The target is soluble scavenger receptor cysteine-rich domain-containing protein SSC5D.

Target sequence: MTTSITETGVLVGSTTRCSGRVEVFHSGQWGTVCDYDWDLSDAEVVCRQLGCREALSAPGDAHFGQGSGVIWLNNVLCGGTESTLMDCQHQGFGIHNCGHQDDAGVVCKHMCTNGKYN

Starting minibinder sequence: QGLSEEELKNLRPVTKEELRELAREGVEEAAKEHPELLKPKDPEEVVREKVKIFRKAQLRVFFKKYGNKGVMLPRPSEEYVEIMIEELKKAIQ

Predicted structure:
Amino acid sequence: MTTSITETGVLVGSTTRCSGRVEVFHSGQWGTVCDYDWDLSDAEVVCRQLGCREALSAPGDAHFGQGSGVIWLNNVLCGGTESTLMDCQHQGFGIHNCGHQDDAGVVCKHMCTNGKYN
Amino acid sequence: QGLSEEELKNLRPVTKEELRELAREGVEEAAKEHPELLKPKDPEEVVREKVKIFRKAQLRVFFKKYGNKGVMLPRPSEEYVEIMIEELKKAIQ
Repeated sequence: MTTSITETGVLVGSTTRCSGRVEVFHSGQWGTVCDYDWDLSDAEVVCRQLGCREALSAPGDAHFGQGSGVIWLNNVLCGGTESTLMDCQHQGFGIHNCGHQDDAGVVCKHMCTNGKYN
Repeated sequence: QGLSEEELKNLRPVTKEELRELAREGVEEAAKEHPELLKPKDPEEVVREKVKIFRKAQLRVFFKKYGNKGVMLPRPSEEYVEIMIEELKKAIQ
């Protein structure tokens, strides 16, 4: 299992650095993102935030496996040009009626900051 | 940005009446960017083909009216699609 980590975001549950379940760090805890209205524009922001190429898909339904603990974000509405996922509009941290069967992920075209890892 | 303790205790989904109003306003909002949506050959087909456009417009309206108020918008469903079709038909009359 491969994890790509930044200060505010990470992808979990995939064999590549540029795909996986989205987790965000807030208030000292990592948490997941609910897939309600999760789409390609949201994935584009995540892919860019992580230094990957353009988003290919924004799978929901825990495509990359269910997380645990806190679900931080729901109804994320990115325009696609934001610098980080945290700059997009959302319900408020921890505000949802989701379960982890609804955890959102991304698939980005591969590119890492050093140009070497998949 | 976060909700108060009282607001967290009162978390709820939108009501059906609220969902219908959000759908109506969502049609209006979508038409601002995509005015051709108000001239469909087949309203049902347009809603189903362009559901993402309508839903993103609805979400913009939702945040304006209910952002940070402990009200949650559910995942789109067939009921949502039927409501959107009804509201689009009303808007083009």

All structures and binding changes here are computational predictions, not laboratory measurements.

## Design 1: F62Y/F63S

In binder helix 3, F62 grazes target Q91, while F63 rests against target N75, L77, Q89 and H90. How does predicted binding shift, if at all, with F62Y/F63S?

It shifts downward, so the starting design stays. The variant cannot be placed reliably on the target. Serine probably leaves the surface under F63 uncovered, though either substitution could be responsible.

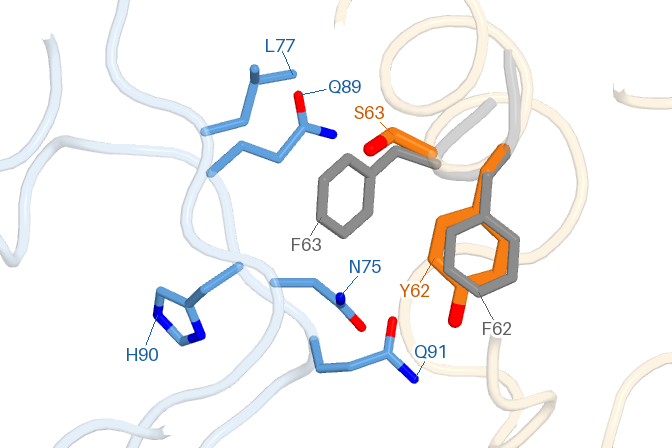
F62Y/F63S laid onto the earlier pose near target N75, L77, Q89, H90 and Q91, with old side chains gray, new ones orange and target residues blue. In every panel, a dashed line is a polar contact in that particular model; some don't hold up in repeat predictions, and the text doesn't count them.

## Design 2: G2H/L73F

In the binder's loops, G2 has no lasting target contact and L73 only brushes target N75. Is G2H/L73F likely to gain or lose affinity?

A large gain is predicted, making this the best design so far. Binder H2 finds no steady partner, but F73 lies against target N75 and hydrogen-bonds through its backbone to target Q91. A flat ring may suit the asparagine's flat amide, although this pair alone cannot assign credit.

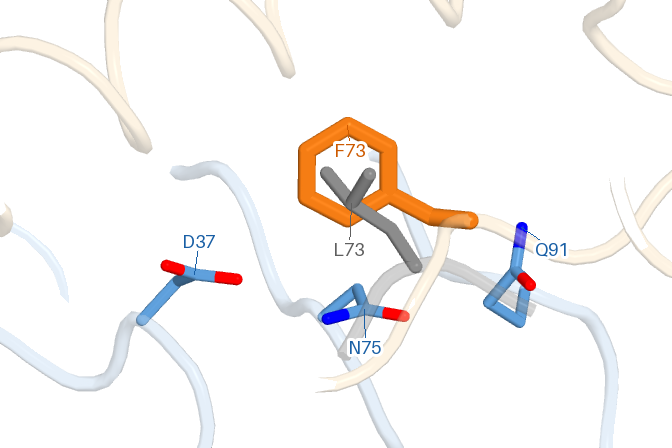
L73F beside target D37, N75 and Q91.

## Design 3: L19Q/Y80F

Neither L19 in binder helix 2 nor Y80 in helix 4 steadily touches the target. Is L19Q/Y80F enhancing, neutral or detrimental to predicted affinity?

It is enhancing, and both substitutions are carried forward. Neither new residue engages the target, and binder R75 loses a hydrogen bond to target Y36, so the contacts do not explain the improvement.

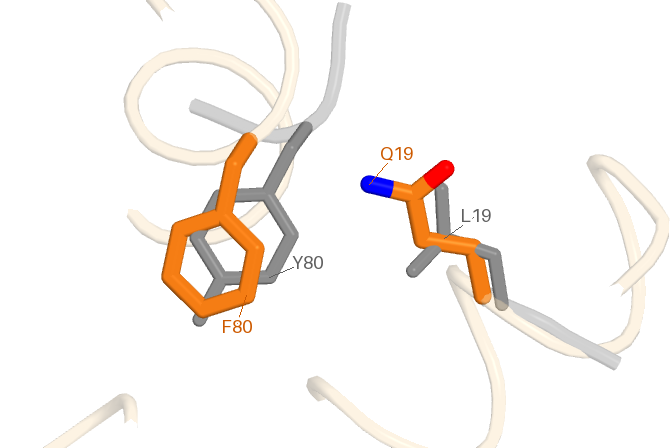
L19Q/Y80F, with no target residue close enough to draw.

## Design 4: L11H/R60H

Binder loop residue L11 leans on target I95, and R60 in helix 3 on target L77. Gain, loss or no change from L11H/R60H?

A loss is predicted, and the pair is dropped. The histidines keep the same partners, but their polar rings may be a poorer match for these hydrophobic side chains.

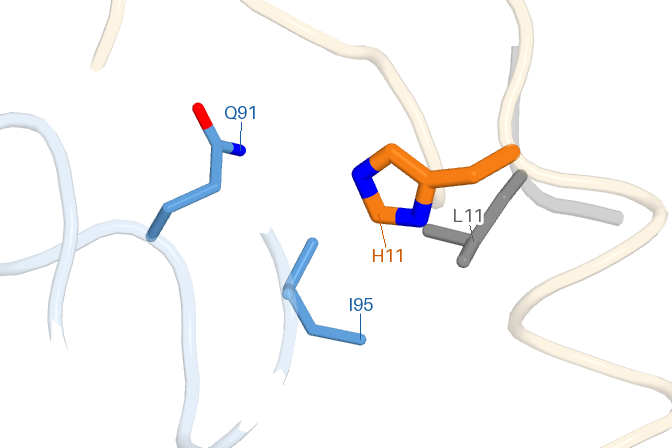
L11H near target Q91 and I95.

## Design 5: H2G/F73L

In the best design so far, binder H2 touches target F93, while F73 holds its contacts with target N75 and Q91. Which way, if any, does H2G/F73L move predicted binding?

It moves sharply downward, so both reversions are discarded. The binder shifts position, G2 has no steady partner, and L73 only skims target Y36 and N75. Binder R75 gains salt bridges to target D35 and D102, which apparently cannot compensate.

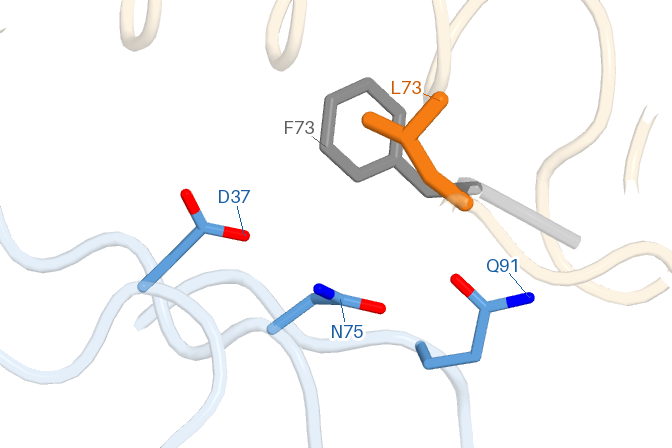
F73L beside target D37, N75 and Q91.

## Design 6: Q19K/F73L

Binder Q19 has no regular target partner, whereas F73 meets target N75 and Q91. Should Q19K/F73L be expected to gain or lose affinity?

It is expected to lose a great deal and is not kept. Binder K19 remains unengaged, and L73 again only grazes target Y36 and N75. Since H2 is present this time, the missing ring is the likeliest cause of both this loss and the previous one.

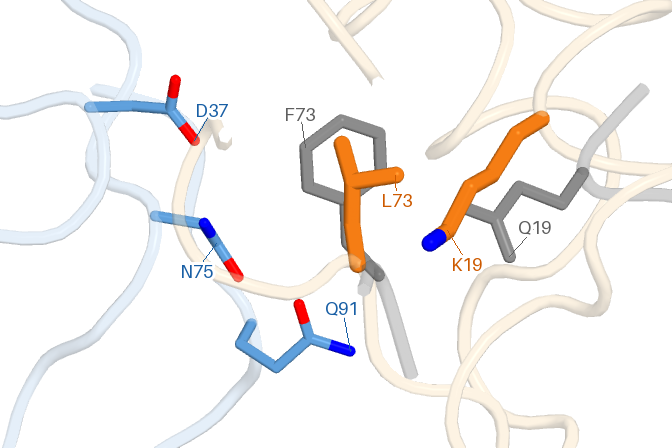
Q19K/F73L, with target D37, N75 and Q91.

## Design 7: L11V/R60I

Binder L11 and R60 still sit against target I95 and L77, respectively. Would you class L11V/R60I as enhancing, neutral or detrimental?

It is predicted to be enhancing and becomes the best design so far. V11 and I60 keep those partners. Binder M72 gains contact with target Q91, and the F73 backbone bonds to target N97, while binder K56 loses its salt bridge to target D42. Design 4 makes the same new contacts yet fares worse, so compact hydrophobic side chains facing I95 and L77 are the more plausible explanation.

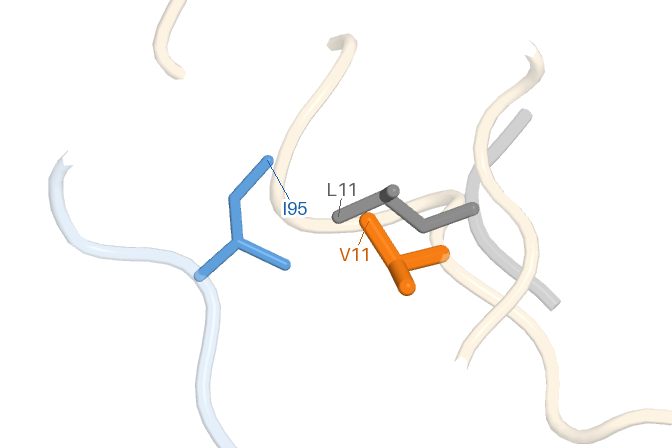
L11V next to target I95.

## Design 8: R55L/F63S

In binder helix 3, R55 lies against target D37 and forms a salt bridge with it, while F63 covers target L77, Q89 and H90. Does R55L/F63S bring a gain, a loss or no change?

It brings a large predicted loss and is set aside. No dependable binding arrangement emerges. Leucine cannot pair with a charge and serine offers little packing surface, so both may contribute.

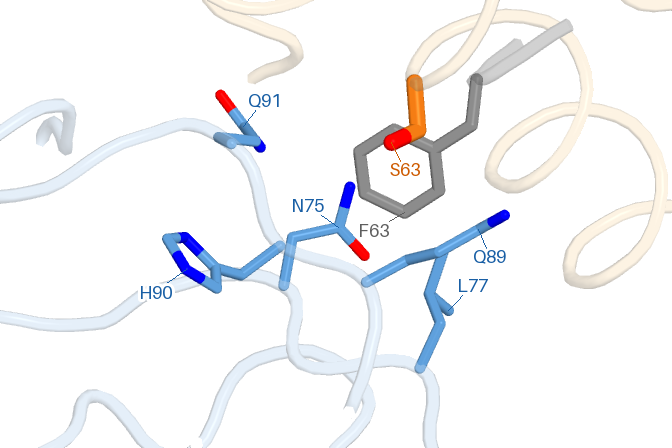
F63S with target N75, L77, Q89, H90 and Q91.

## Design 9: L59Y/I60L

On the same binder helix, L59 nestles among target D37, N75 and L77, and I60 also meets L77. What happens to predicted binding with L59Y/I60L?

It falls steeply, so L59 and I60 stay. Both new residues touch target L77, and Y59 hydrogen-bonds to the backbone of target N75. However, binder F63 loses target L77 and H90, and binder V11 loses target I95. The bulkier tyrosine may gain its bond by disturbing the packing elsewhere.

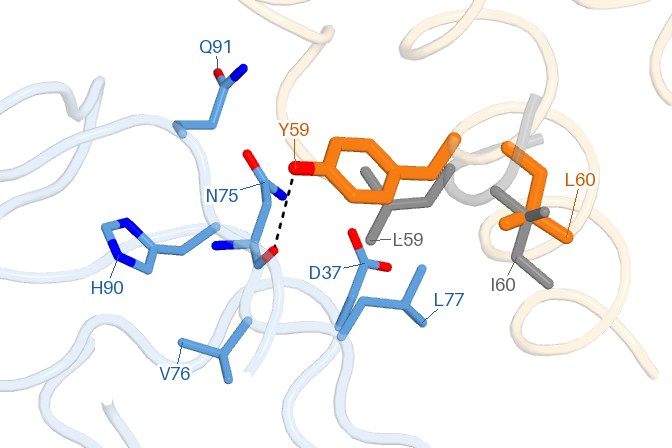
L59Y/I60L among target D37, N75, V76, L77, H90 and Q91.

## Design 10: K56L/R75T

K56 in binder helix 3 forms a salt bridge with target D39 and touches target L77. Binder loop residue R75 lies along target Y36 and N97, bonding to the latter's backbone. Is affinity likely to rise or fall with K56L/R75T?

It is predicted to fall far, and the pair is rejected. The binder's placement becomes uncertain, plausibly because it loses long, positive side chains facing an acidic surface.

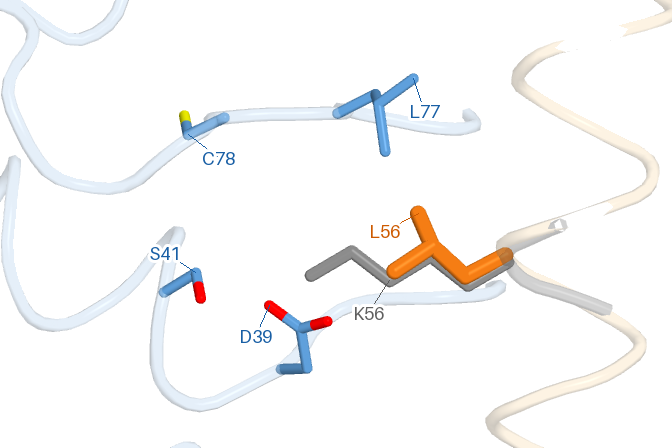
K56L laid onto the earlier pose near target D39, S41, L77 and C78.

## Design 11: R55Q/F62Y

Binder R55 pairs with target D37, and F62 now rests on target Q91. Is the effect of R55Q/F62Y enhancing, neutral or detrimental?

It is strongly detrimental in the prediction, which yields no trustworthy pose, and neither substitution is kept. Glutamine is polar but uncharged, so the lost salt bridge is a reasonable suspect. The added hydroxyl at binder position 62 cannot be cleared, since it also appears in design 1.

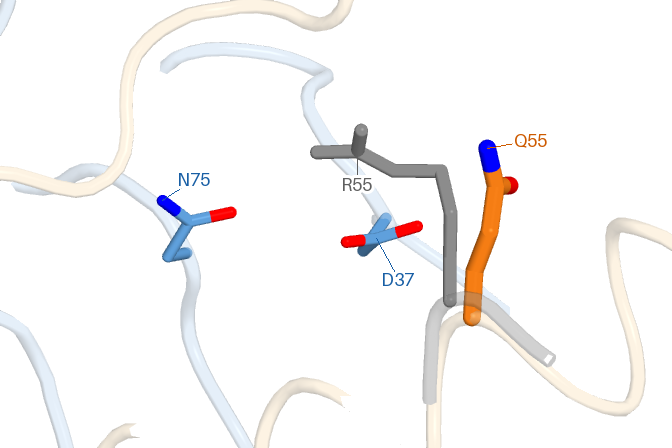
R55Q near target D37 and N75.

## Design 12: F73N/P76W

In the binder loop, F73 covers target N75 and makes a backbone hydrogen bond to target N97, while P76 sits on target Y36. Gain, loss or no change from F73N/P76W?

A large loss is computed, and the best design so far stands. Binder N73 makes a backbone bond to target Q91 but no longer covers N75, and W76 finds no steady contact. A backbone bond alone seems unable to replace the loop's side-chain packing.

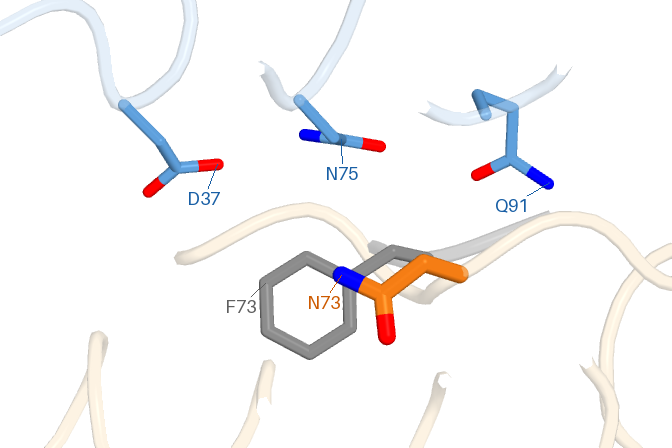
F73N beside target D37, N75 and Q91.

## Design 13: F63R/M72F

Binder F63 meets target L77, Q89 and H90, and binder loop residue M72 fits among target Q91, I95, H96 and N97. How does modelled binding respond to F63R/M72F?

It drops sharply, with no reliable placement, and the design is discarded. Arginine puts a charge near target L77, and a rigid ring may not fit where flexible methionine does. Either could account for the result.

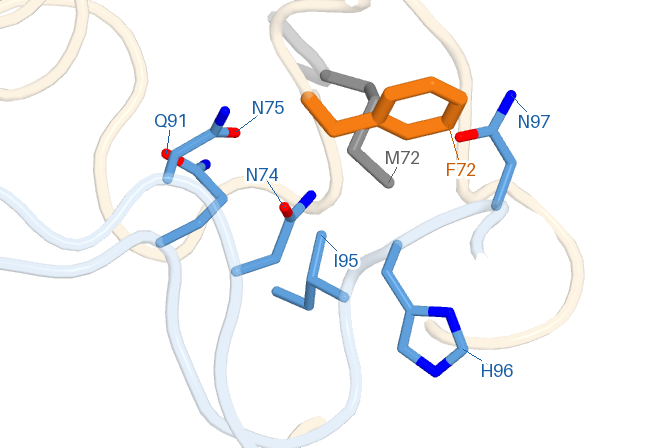
M72F among target N74, N75, Q91, I95, H96 and N97.

## Design 14: K9L/F63R

K9 in binder helix 1 has no lasting target contact, unlike F63 on its patch of target L77, Q89 and H90. Is K9L/F63R likely to gain or lose affinity?

A large loss is predicted, so it is not carried forward. Binder L9 stays unengaged, while R63 bonds to the backbone of target H90 and leans on Q91. The pose shifts, and binder K56 loses its salt bridge to target D39. F63R is the likelier cause, perhaps because the ring helps seat helix 3.

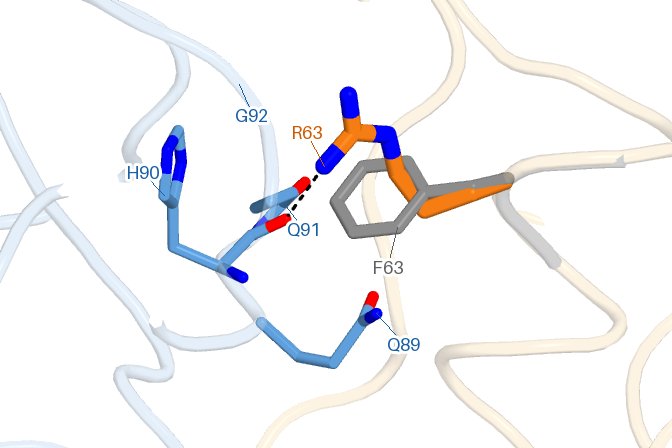
F63R with the old binder laid onto the new pose, near target Q89, H90, Q91 and G92.

## Design 15: H2G/I60R

Binder H2 now only brushes target S27, and I60 rests on target L77. Is H2G/I60R enhancing, neutral or detrimental?

It is predicted to be about neutral, and the best design so far is retained. Binder G2 grazes target F93, R60 still meets target L77, and K56 regains its salt bridge to target D42. Unless the effects cancel, neither position is critical, which points toward F73 in design 2 and perhaps V11 in design 7.

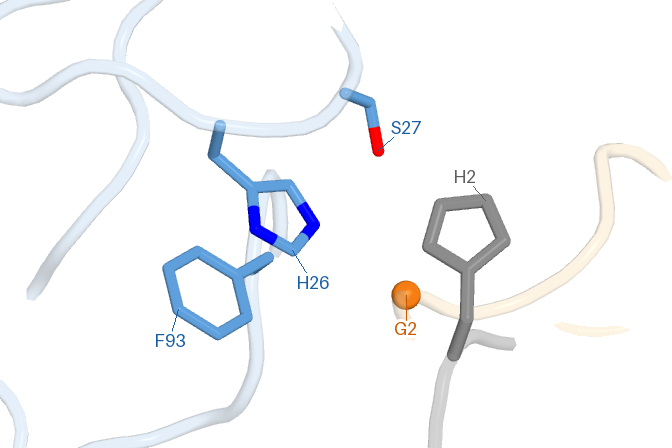
H2G near target H26, S27 and F93.

## Design 16: V11F/F63H

Binder V11 touches target I95, and F63 spans target L77, Q89 and H90. Does V11F/F63H give a gain, a loss or no change?

It gives a predicted loss and is dropped. Those contacts survive, and binder H63 adds a hydrogen bond to the backbone of target N75, so the contacts offer no clear explanation. Extra bulk at binder position 11 or polarity at 63 may be the cost.

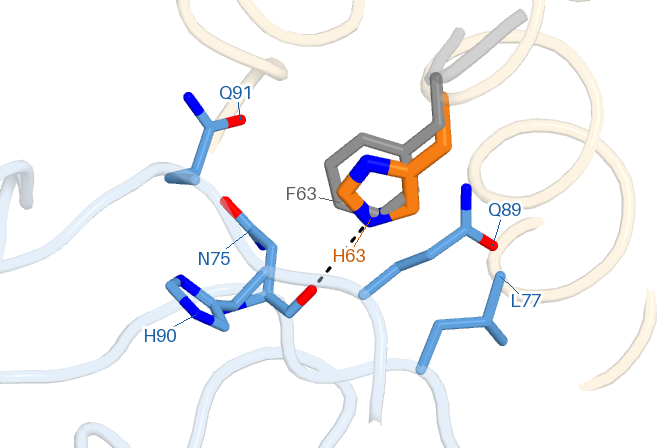
F63H with target N75, L77, Q89, H90 and Q91.

## Design 17: R55Y/M72L

Binder R55 pairs with target D37, while M72 reaches target Q91, I95, H96 and N97. How does predicted binding shift, if at all, with R55Y/M72L?

It shifts far downward, leaving no credible pose, and neither substitution is adopted. Tyrosine cannot supply the salt bridge, and branched leucine may lack methionine's reach, but their effects cannot be separated.

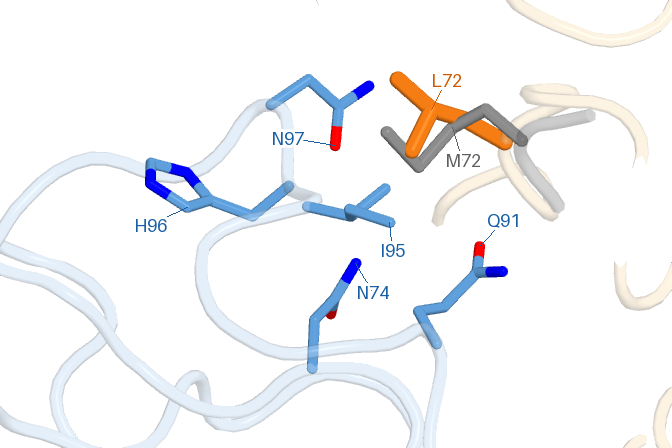
M72L among target N74, Q91, I95, H96 and N97.

## What the predictions favor

The best design overall is design 7, which carries G2H/L11V/L19Q/R60I/L73F/Y80F. Its interface is modelled with confidence, and its predicted binding is far better than that of the starting design.

Final sequence: QHLSEEELKNVRPVTKEEQRELAREGVEEAAKEHPELLKPKDPEEVVREKVKIFRKAQLIVFFKKYGNKGVMFPRPSEEFVEIMIEELKKAIQ

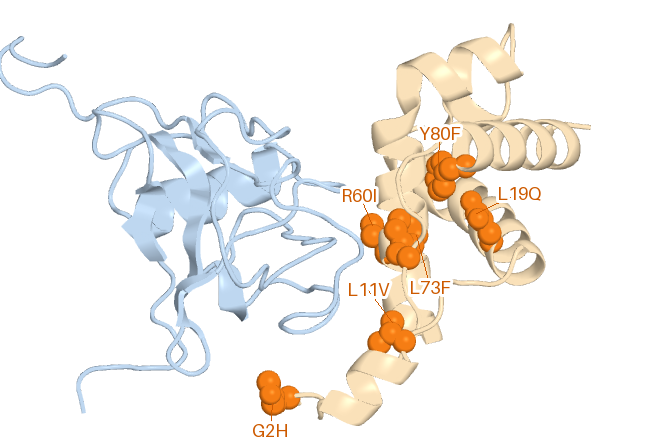
The final complex, with the target pale blue, the binder pale orange and side chains that differ from the start as orange spheres.

Because substitutions come in pairs, preferences at single positions are inferences. On binder helix 3, the predictions favor positive R55 and K56 opposite target D37 and D39, a moderately sized hydrophobic L59 against target N75 and L77, and a nonpolar aromatic F63 over target L77, Q89 and H90.

In the following binder loop, the best-supported preference is phenylalanine at 73, against target N75. Around it, the predictions favor keeping flexible M72 among target Q91, I95, H96 and N97, and R75 and P76 on target Y36. Elsewhere on the binder, a small hydrophobic residue at 11 appears to suit target I95, while positions 2 and 60 seem more tolerant.

The predictions disfavor designs that remove those positive charges, put polar or charged residues at binder position 63, enlarge 59, replace M72 or give up the ring at 73. New hydrogen bonds and salt bridges repeatedly fail to rescue designs that lose the close packing.